# Editing a nanobody against ribosomal protein bS6

The target is small ribosomal subunit protein bS6: MRHYEVVFIVHPDQSEQVPAMVERYQTLVTGQGGAVHRLEDWGRRQLAYPIQKLVKAHYVCMNIECGQATLDELEHSFRYNDAVLRHLVIKTKKAQTSPSIMMKSVEREEARKASTEASAPAQAQ

The starting nanobody, numbered sequentially along its chain: QVQLVESGGGLVQAGGSLRLSCAASGRVFSFYTMGWYRQAPGKQRELVAAISLFGDTNYGDFVKGRFTISRGNAKNTVYLQMNSLSVEDTAVYYCAAARYYGASGFGTTEDQYSYWGQGTQVTVSS

Here is the predicted structure of the unmutated complex.
């Protein structure tokens, strides 16, 4: 078993399907003896470059522990899911369980927007 | 704007039951950890129960099998079934949520949650 960080990005029109995707991917990993150590929903974020003429996508980060066969099956699932635009897998040395810097940034942004909307119109980004 | 809205609080006799509900308003994202905390007068806020998107649960030690947390079909809805209530369960009960899940001690500290409801009063009379 090795540790991986898996980031996948989902077509923004399919954001409501993300929880179901995550459940399926979690079941695949744990059903073969792996573990999901961290899951982060980064939400819709601007892409560094357009994909299929889209400028935003819904980002999810999963930190998992699994064998190679499980990882291969997971990547196969991404490849054959039309809603998943891209994925990236990075080997990591240990389980990551604490919120990432990106997740903390996302949560601060949401808290700031909530305070602003209570007293003023929201600004587009 | 995301807002957590609790319901189901009230006055109940000792030995009775209540069911608390919490739903998120808004459509931006899913919460991968949701939970219930409570605060009695003069006490620190403490974990009652937490549940992950995957169905994992953690309970405060005082629960001792009396309470059950569950998620609704809508993933941003959470329930707390409270049975065998006693006067010591009198508190304000808060719904809490996070956009992240971490396996180690998930849901057990307030710092894991970025979204909080305004709370609902539960009063248990003798």

All structures and binding changes here are computed predictions, and none has been confirmed by measurement.

## Round 1

Problem: Tyr32 in the binder's CDR1 rests against target Val22, Leu39 and Asp41, hydrogen bonding to the aspartate. What does Y32K do?

Solution: Predicted affinity decreases sharply, so the starting design remains the parent sequence, the best so far. No reliable complex emerges. Lysine could pair with Asp41, but probably cannot replace a ring against the hydrophobic Val22 and Leu39.

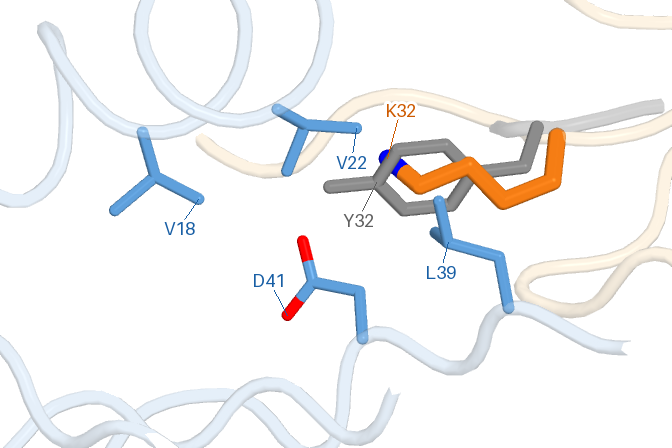
Y32K, with the old side chain gray, the new one orange, and target Val22, Leu39 and Asp41 blue. Dashes in these pictures mark polar contacts in a single prediction; only those that persist from model to model count as bonds in the text.

## Round 2

Problem: Y32F + S114Y removes that tyrosine's hydroxyl and enlarges CDR3 Ser114, which hydrogen bonds to target Glu107. How does the pair fare?

Solution: It brings a predicted gain and becomes the parent sequence. Phe32 contacts target Val22, Leu39, Glu40 and Asp41, while Tyr114 lies along Glu107, Glu110 and Ala111. Binder Ser30 takes over hydrogen bonding to Asp41, perhaps because the hydroxyl has made way. Either edit could be responsible for the gain.

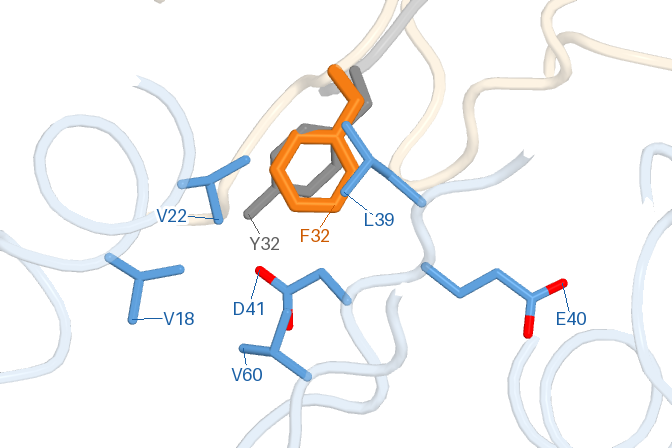
Y32F beside target Val22, Leu39, Glu40 and Asp41.

## Round 3

Problem: In CDR3, Tyr100 contacts target Arg38, Glu40, Ser98 and Pro99, Tyr101 pairs backbones with target Leu39, Ser104 meets target Thr97, and Tyr114 covers the target's Glu107 helix. What follows from Y100I + Y101F + S104E + Y114S?

Solution: A large predicted loss follows, and the parent sequence stays. The binder cannot be placed with confidence. Losing the broad Tyr100 ring is a plausible cause, though it is not tested alone.

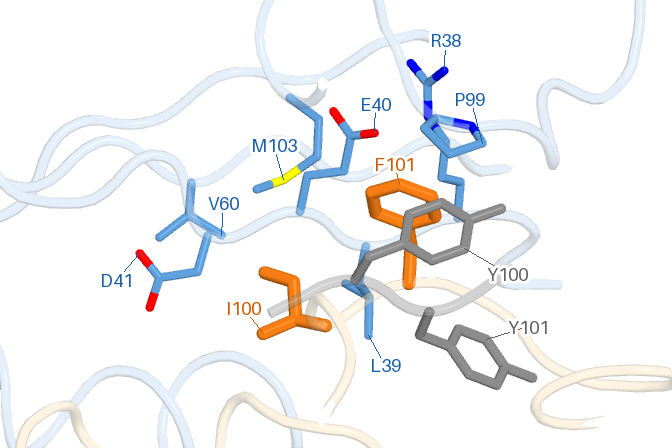
Y100I + Y101F laid onto the parent's pose, near target Arg38, Leu39, Glu40 and Pro99.

## Round 4

Problem: CDR3 Arg99 pairs backbones with target Asp41 and forms a salt bridge with Glu110, which binder Tyr114 also touches. What about R99T + Y114S?

Solution: The pair is dropped after a steep decrease in predicted affinity. There is no dependable structure to inspect, but both replacements are probably too short to reach Glu110, and threonine lacks the complementary charge.

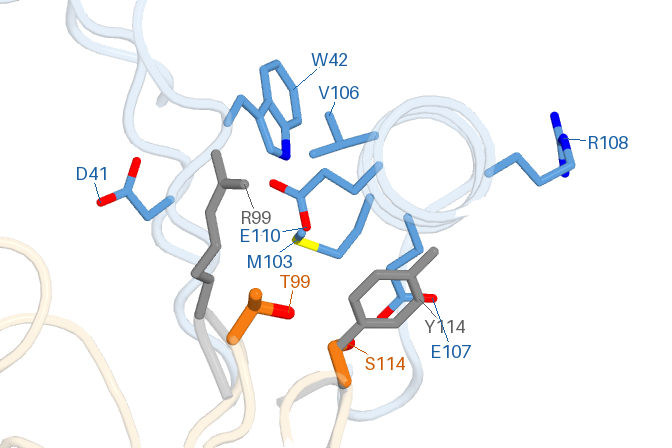
R99T + Y114S laid onto the parent's pose, near target Asp41, Glu107 and Glu110.

## Round 5

Problem: CDR1 Phe29 grazes target Asp41, while binder Phe32, Arg99 and Tyr101 hold the strand from Leu39 to Asp41. How does F29R + F32I + R99V + Y101W compare?

Solution: The predicted loss is large, and nothing carries forward. The binding mode is uncertain. Removing the Phe32 ring or the Arg99 charge may matter, but these effects cannot be separated.

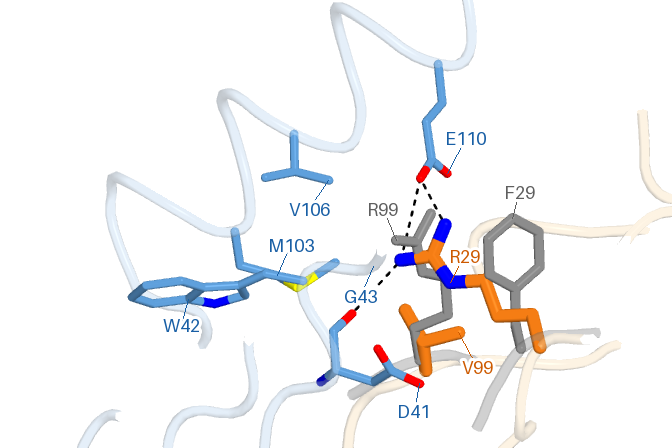
R99V + F29R near target Asp41, Trp42 and Glu110.

## Round 6

Problem: CDR1 Arg27 makes no lasting contact with the target. What happens with R27Y?

Solution: Predicted affinity decreases greatly, so arginine stays. The binder adopts a different pose, with Tyr27 against target Arg86. The contacts do not explain why the original arrangement is abandoned.

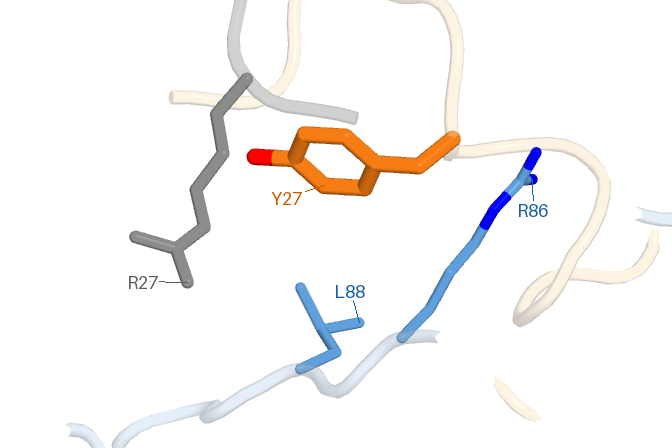
R27Y near target Arg86 and Leu88, with the old binder laid onto the new pose.

## Round 7

Problem: CDR3 Ala103 sits against target His37, their backbones hydrogen bonded. What does adding a hydroxyl through A103S do?

Solution: Predicted affinity increases, and the edit joins the parent sequence. Ser103 keeps the backbone pairing and adds hydrogen bonds to the backbone and side chain of His37. A small polar group seems to suit this part of the strand.

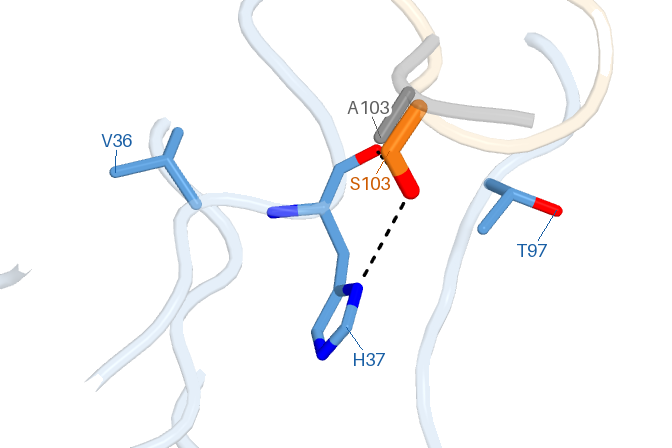
A103S beside target Val36, His37 and Thr97.

## Round 8

Problem: CDR1 Ser30 hydrogen bonds to target Asp41. In CDR3, Gly102 skims target His37, Arg38 and Thr97, Ser104 touches Thr97, and Tyr114 lies on the Glu107 helix. What comes of S30R + G102Y + S104P + Y114S?

Solution: The set gives a predicted loss and is not kept. Tyr102 gains contacts, including a hydrogen bond to target Glu40, but Arg30 leaves Asp41 for target Pro19, Pro104 loses Thr97, and Ser114 holds only Glu107. The lost interactions may outweigh the new ones.

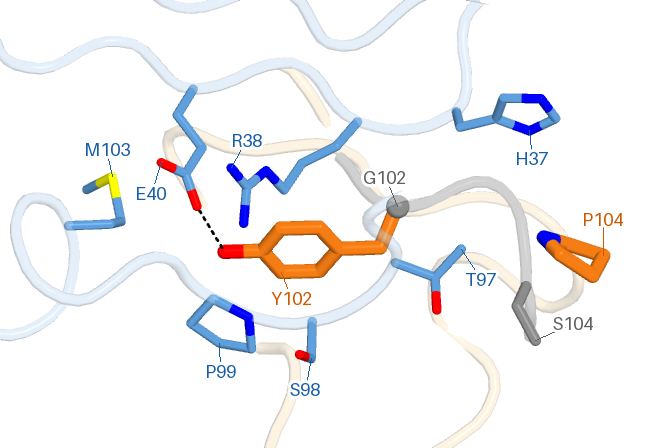
G102Y + S104P near target Arg38, Glu40, Thr97 and Pro99.

## Round 9

Problem: Binder Ser30 contacts target Asp41, and binder Tyr114 contacts Glu107 and Glu110. How do the positive charges of S30K + Y114R fare beside these acids?

Solution: They produce a large predicted loss, leaving the parent sequence unchanged. Neither forms a salt bridge: Lys30 moves to target Pro19, and Arg114 simply rests against Glu107. Binder Phe32 and Leu53 also lose target Val22, which suggests loosened hydrophobic packing.

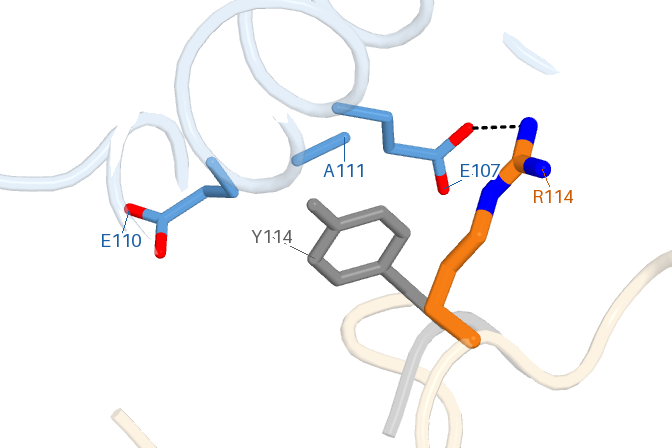
Y114R beside target Glu107, Glu110 and Ala111.

## Round 10

Problem: Binder Ser104 touches Thr97 in a target loop. What does S104E do alone?

Solution: Predicted affinity is essentially unchanged, and serine stays. Glu104 adds a hydrogen bond to Thr97, whose benefit may be offset by the cost of stripping water from a carboxylate. This edit alone is therefore unlikely to explain round 3.

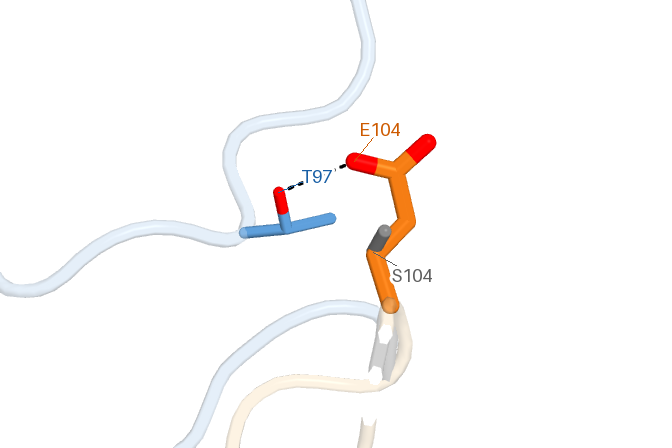
S104E beside target Thr97.

## Round 11

Problem: Binder Phe32 lies against target Val22, Leu39, Glu40 and Asp41. What if F32Y restores the hydroxyl?

Solution: Predicted affinity decreases sharply, so phenylalanine remains. Tyr32 hydrogen bonds to Asp41 but loses Val22 and Glu40, and binder Ser30 lets go of Asp41. The hydroxyl apparently competes with Ser30, which supports a real contribution from Y32F in round 2.

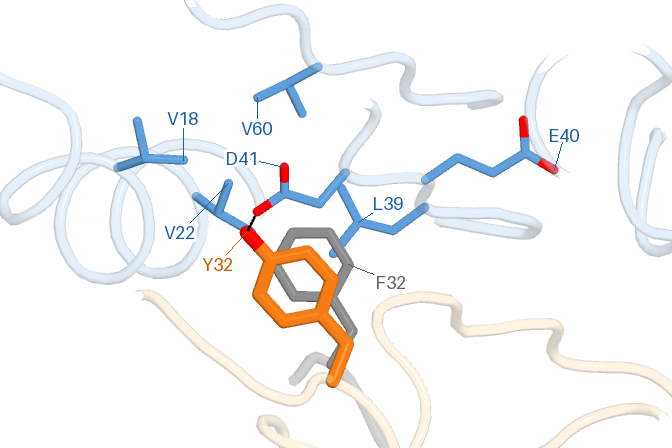
F32Y beside target Val22, Leu39 and Asp41.

## Round 12

Problem: Binder Phe32 and Tyr101 both touch target Leu39, while binder Gly102 brushes His37 and binder Ser103 hydrogen bonds to it. What is the effect of F32W + Y101S + G102R + S103V?

Solution: A large predicted loss rules the set out. Trp32 still meets Leu39, but Ser101 keeps only its backbone pairing, Arg102 hardly engages, and Val103 loses the His37 hydrogen bonds. A poorer grip along the strand probably contributes.

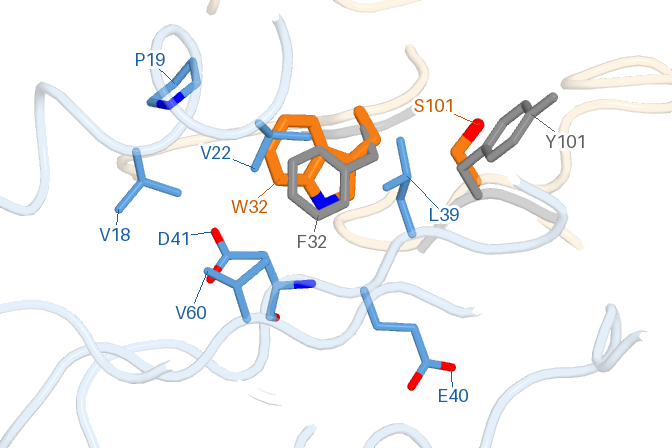
F32W + Y101S near target Val22, Leu39 and Asp41.

## Round 13

Problem: Binder Phe32 spans target Val22 on a helix and Leu39 on a strand. What does F32W do by itself?

Solution: It causes a large predicted loss and is discarded. Trp32 additionally reaches target Val18, but binder Leu53 loses target Val22 and Glu23, and binder Ser30 loses its backbone hydrogen bond to Asp41. The larger ring may wedge its neighbors away.

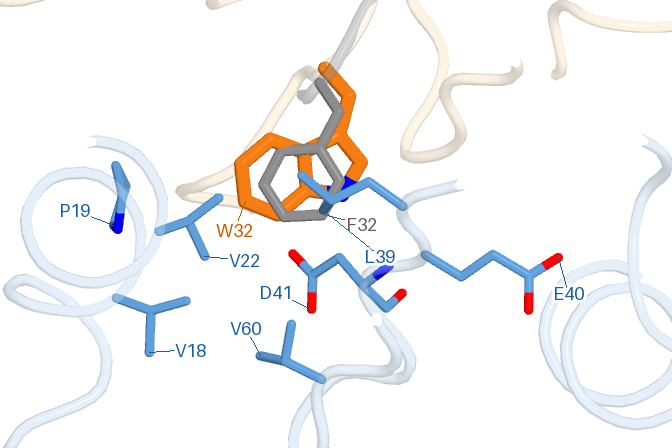
F32W among target Val18, Val22, Leu39 and Asp41.

## Round 14

Problem: Binder Gly102 makes only glancing contact around target Arg38, and binder Tyr114 covers the Glu107 helix. Where does G102Y + Y114S land?

Solution: Predicted affinity holds about level, and the parent sequence stays. Tyr102 contacts target Arg38 and the Thr97 loop and hydrogen bonds to Glu40. However, binder Tyr100 gives up Arg38, Thr97 and Ser98, and Ser114 nearly disengages, so the changes may cancel. By comparison, S30R, S104P or both likely caused the loss in round 8.

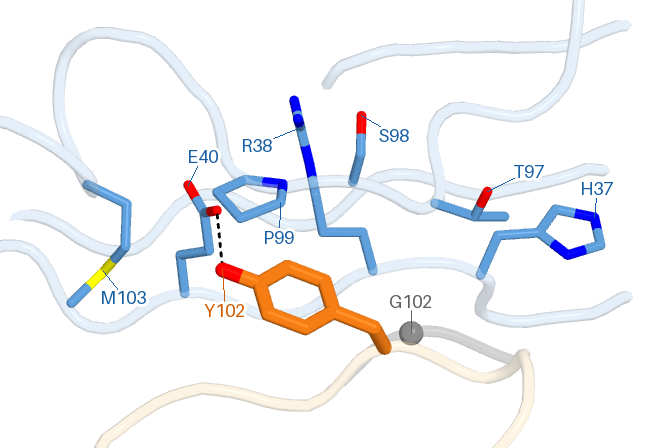
G102Y near target Arg38, Glu40, Thr97 and Ser98.

## Round 15

Problem: CDR2 Phe54 contacts target Val22, Glu23, Gln26 and Leu39. In CDR3, Tyr114 lies on the Glu107 helix, which Gln112 and Tyr115 only brush. What does F54N + Q112H + Y114S + Y115N do?

Solution: The result is a predicted gain, and all four edits are kept. Asn54 touches only Gln26, His112 meets target Pro99, and binder Tyr101 picks up target Arg38. Ser114 and Asn115 make no persistent contact. The new packing may help, but with so much contact lost, the structure does not clearly explain the gain.

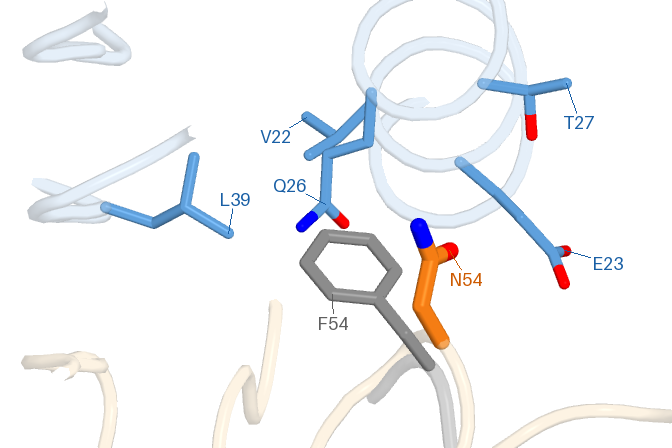
F54N near target Val22, Glu23, Gln26 and Leu39.

## What this target wants

The best design overall comes from round 15: QVQLVESGGGLVQAGGSLRLSCAASGRVFSFFTMGWYRQAPGKQRELVAAISLNGDTNYGDFVKGRFTISRGNAKNTVYLQMNSLSVEDTAVYYCAAARYYGSSGFGTTEDHYSNWGQGTQVTVSS

It differs from the start by Y32F + F54N + A103S + Q112H + Y115N and shows a large predicted gain over it.

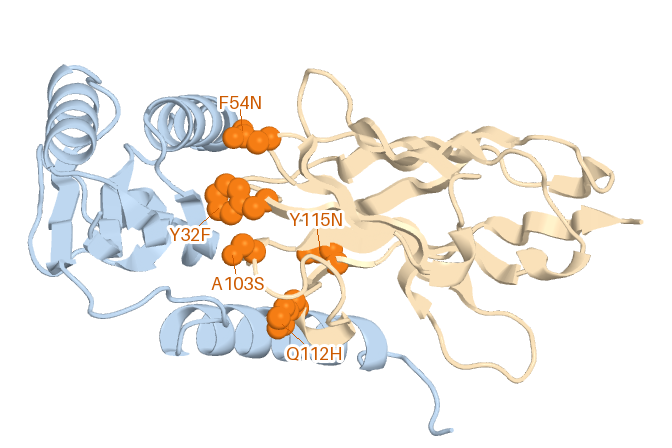
The final complex, with the target pale blue, the binder pale orange and side chains that differ from the start as orange spheres.

The predictions favor a CDR3 that runs along the target's strand, with binder Arg99, Tyr101 and Ser103 pairing backbones with Asp41, Leu39 and His37, respectively. At binder position 103, a small hydroxyl-bearing side chain is preferred to alanine. The long, positive Arg99 reaches target Glu110, and the aromatic Tyr100 and Tyr101 cover the strand and nearby loop. These three appear worth preserving, although they are replaced only alongside other edits.

The clearest preference is at binder position 32. Phenylalanine fits against target Val22 and Leu39 while leaving Asp41 available to the binder's small, polar Ser30. Nearby, binder Leu53 lies on the Val22 helix and framework Lys75 forms a salt bridge with target Glu23. Binder positions 54 and 114 need not be aromatic in the final combination, and position 104 accepts serine or glutamate.

The predictions argue against lysine, tyrosine or tryptophan at position 32, tyrosine at position 27, and adding positive residues merely because target acids lie nearby. They also favor judging each new contact by what it costs the neighboring residues, since an added contact alone does not ensure higher predicted affinity.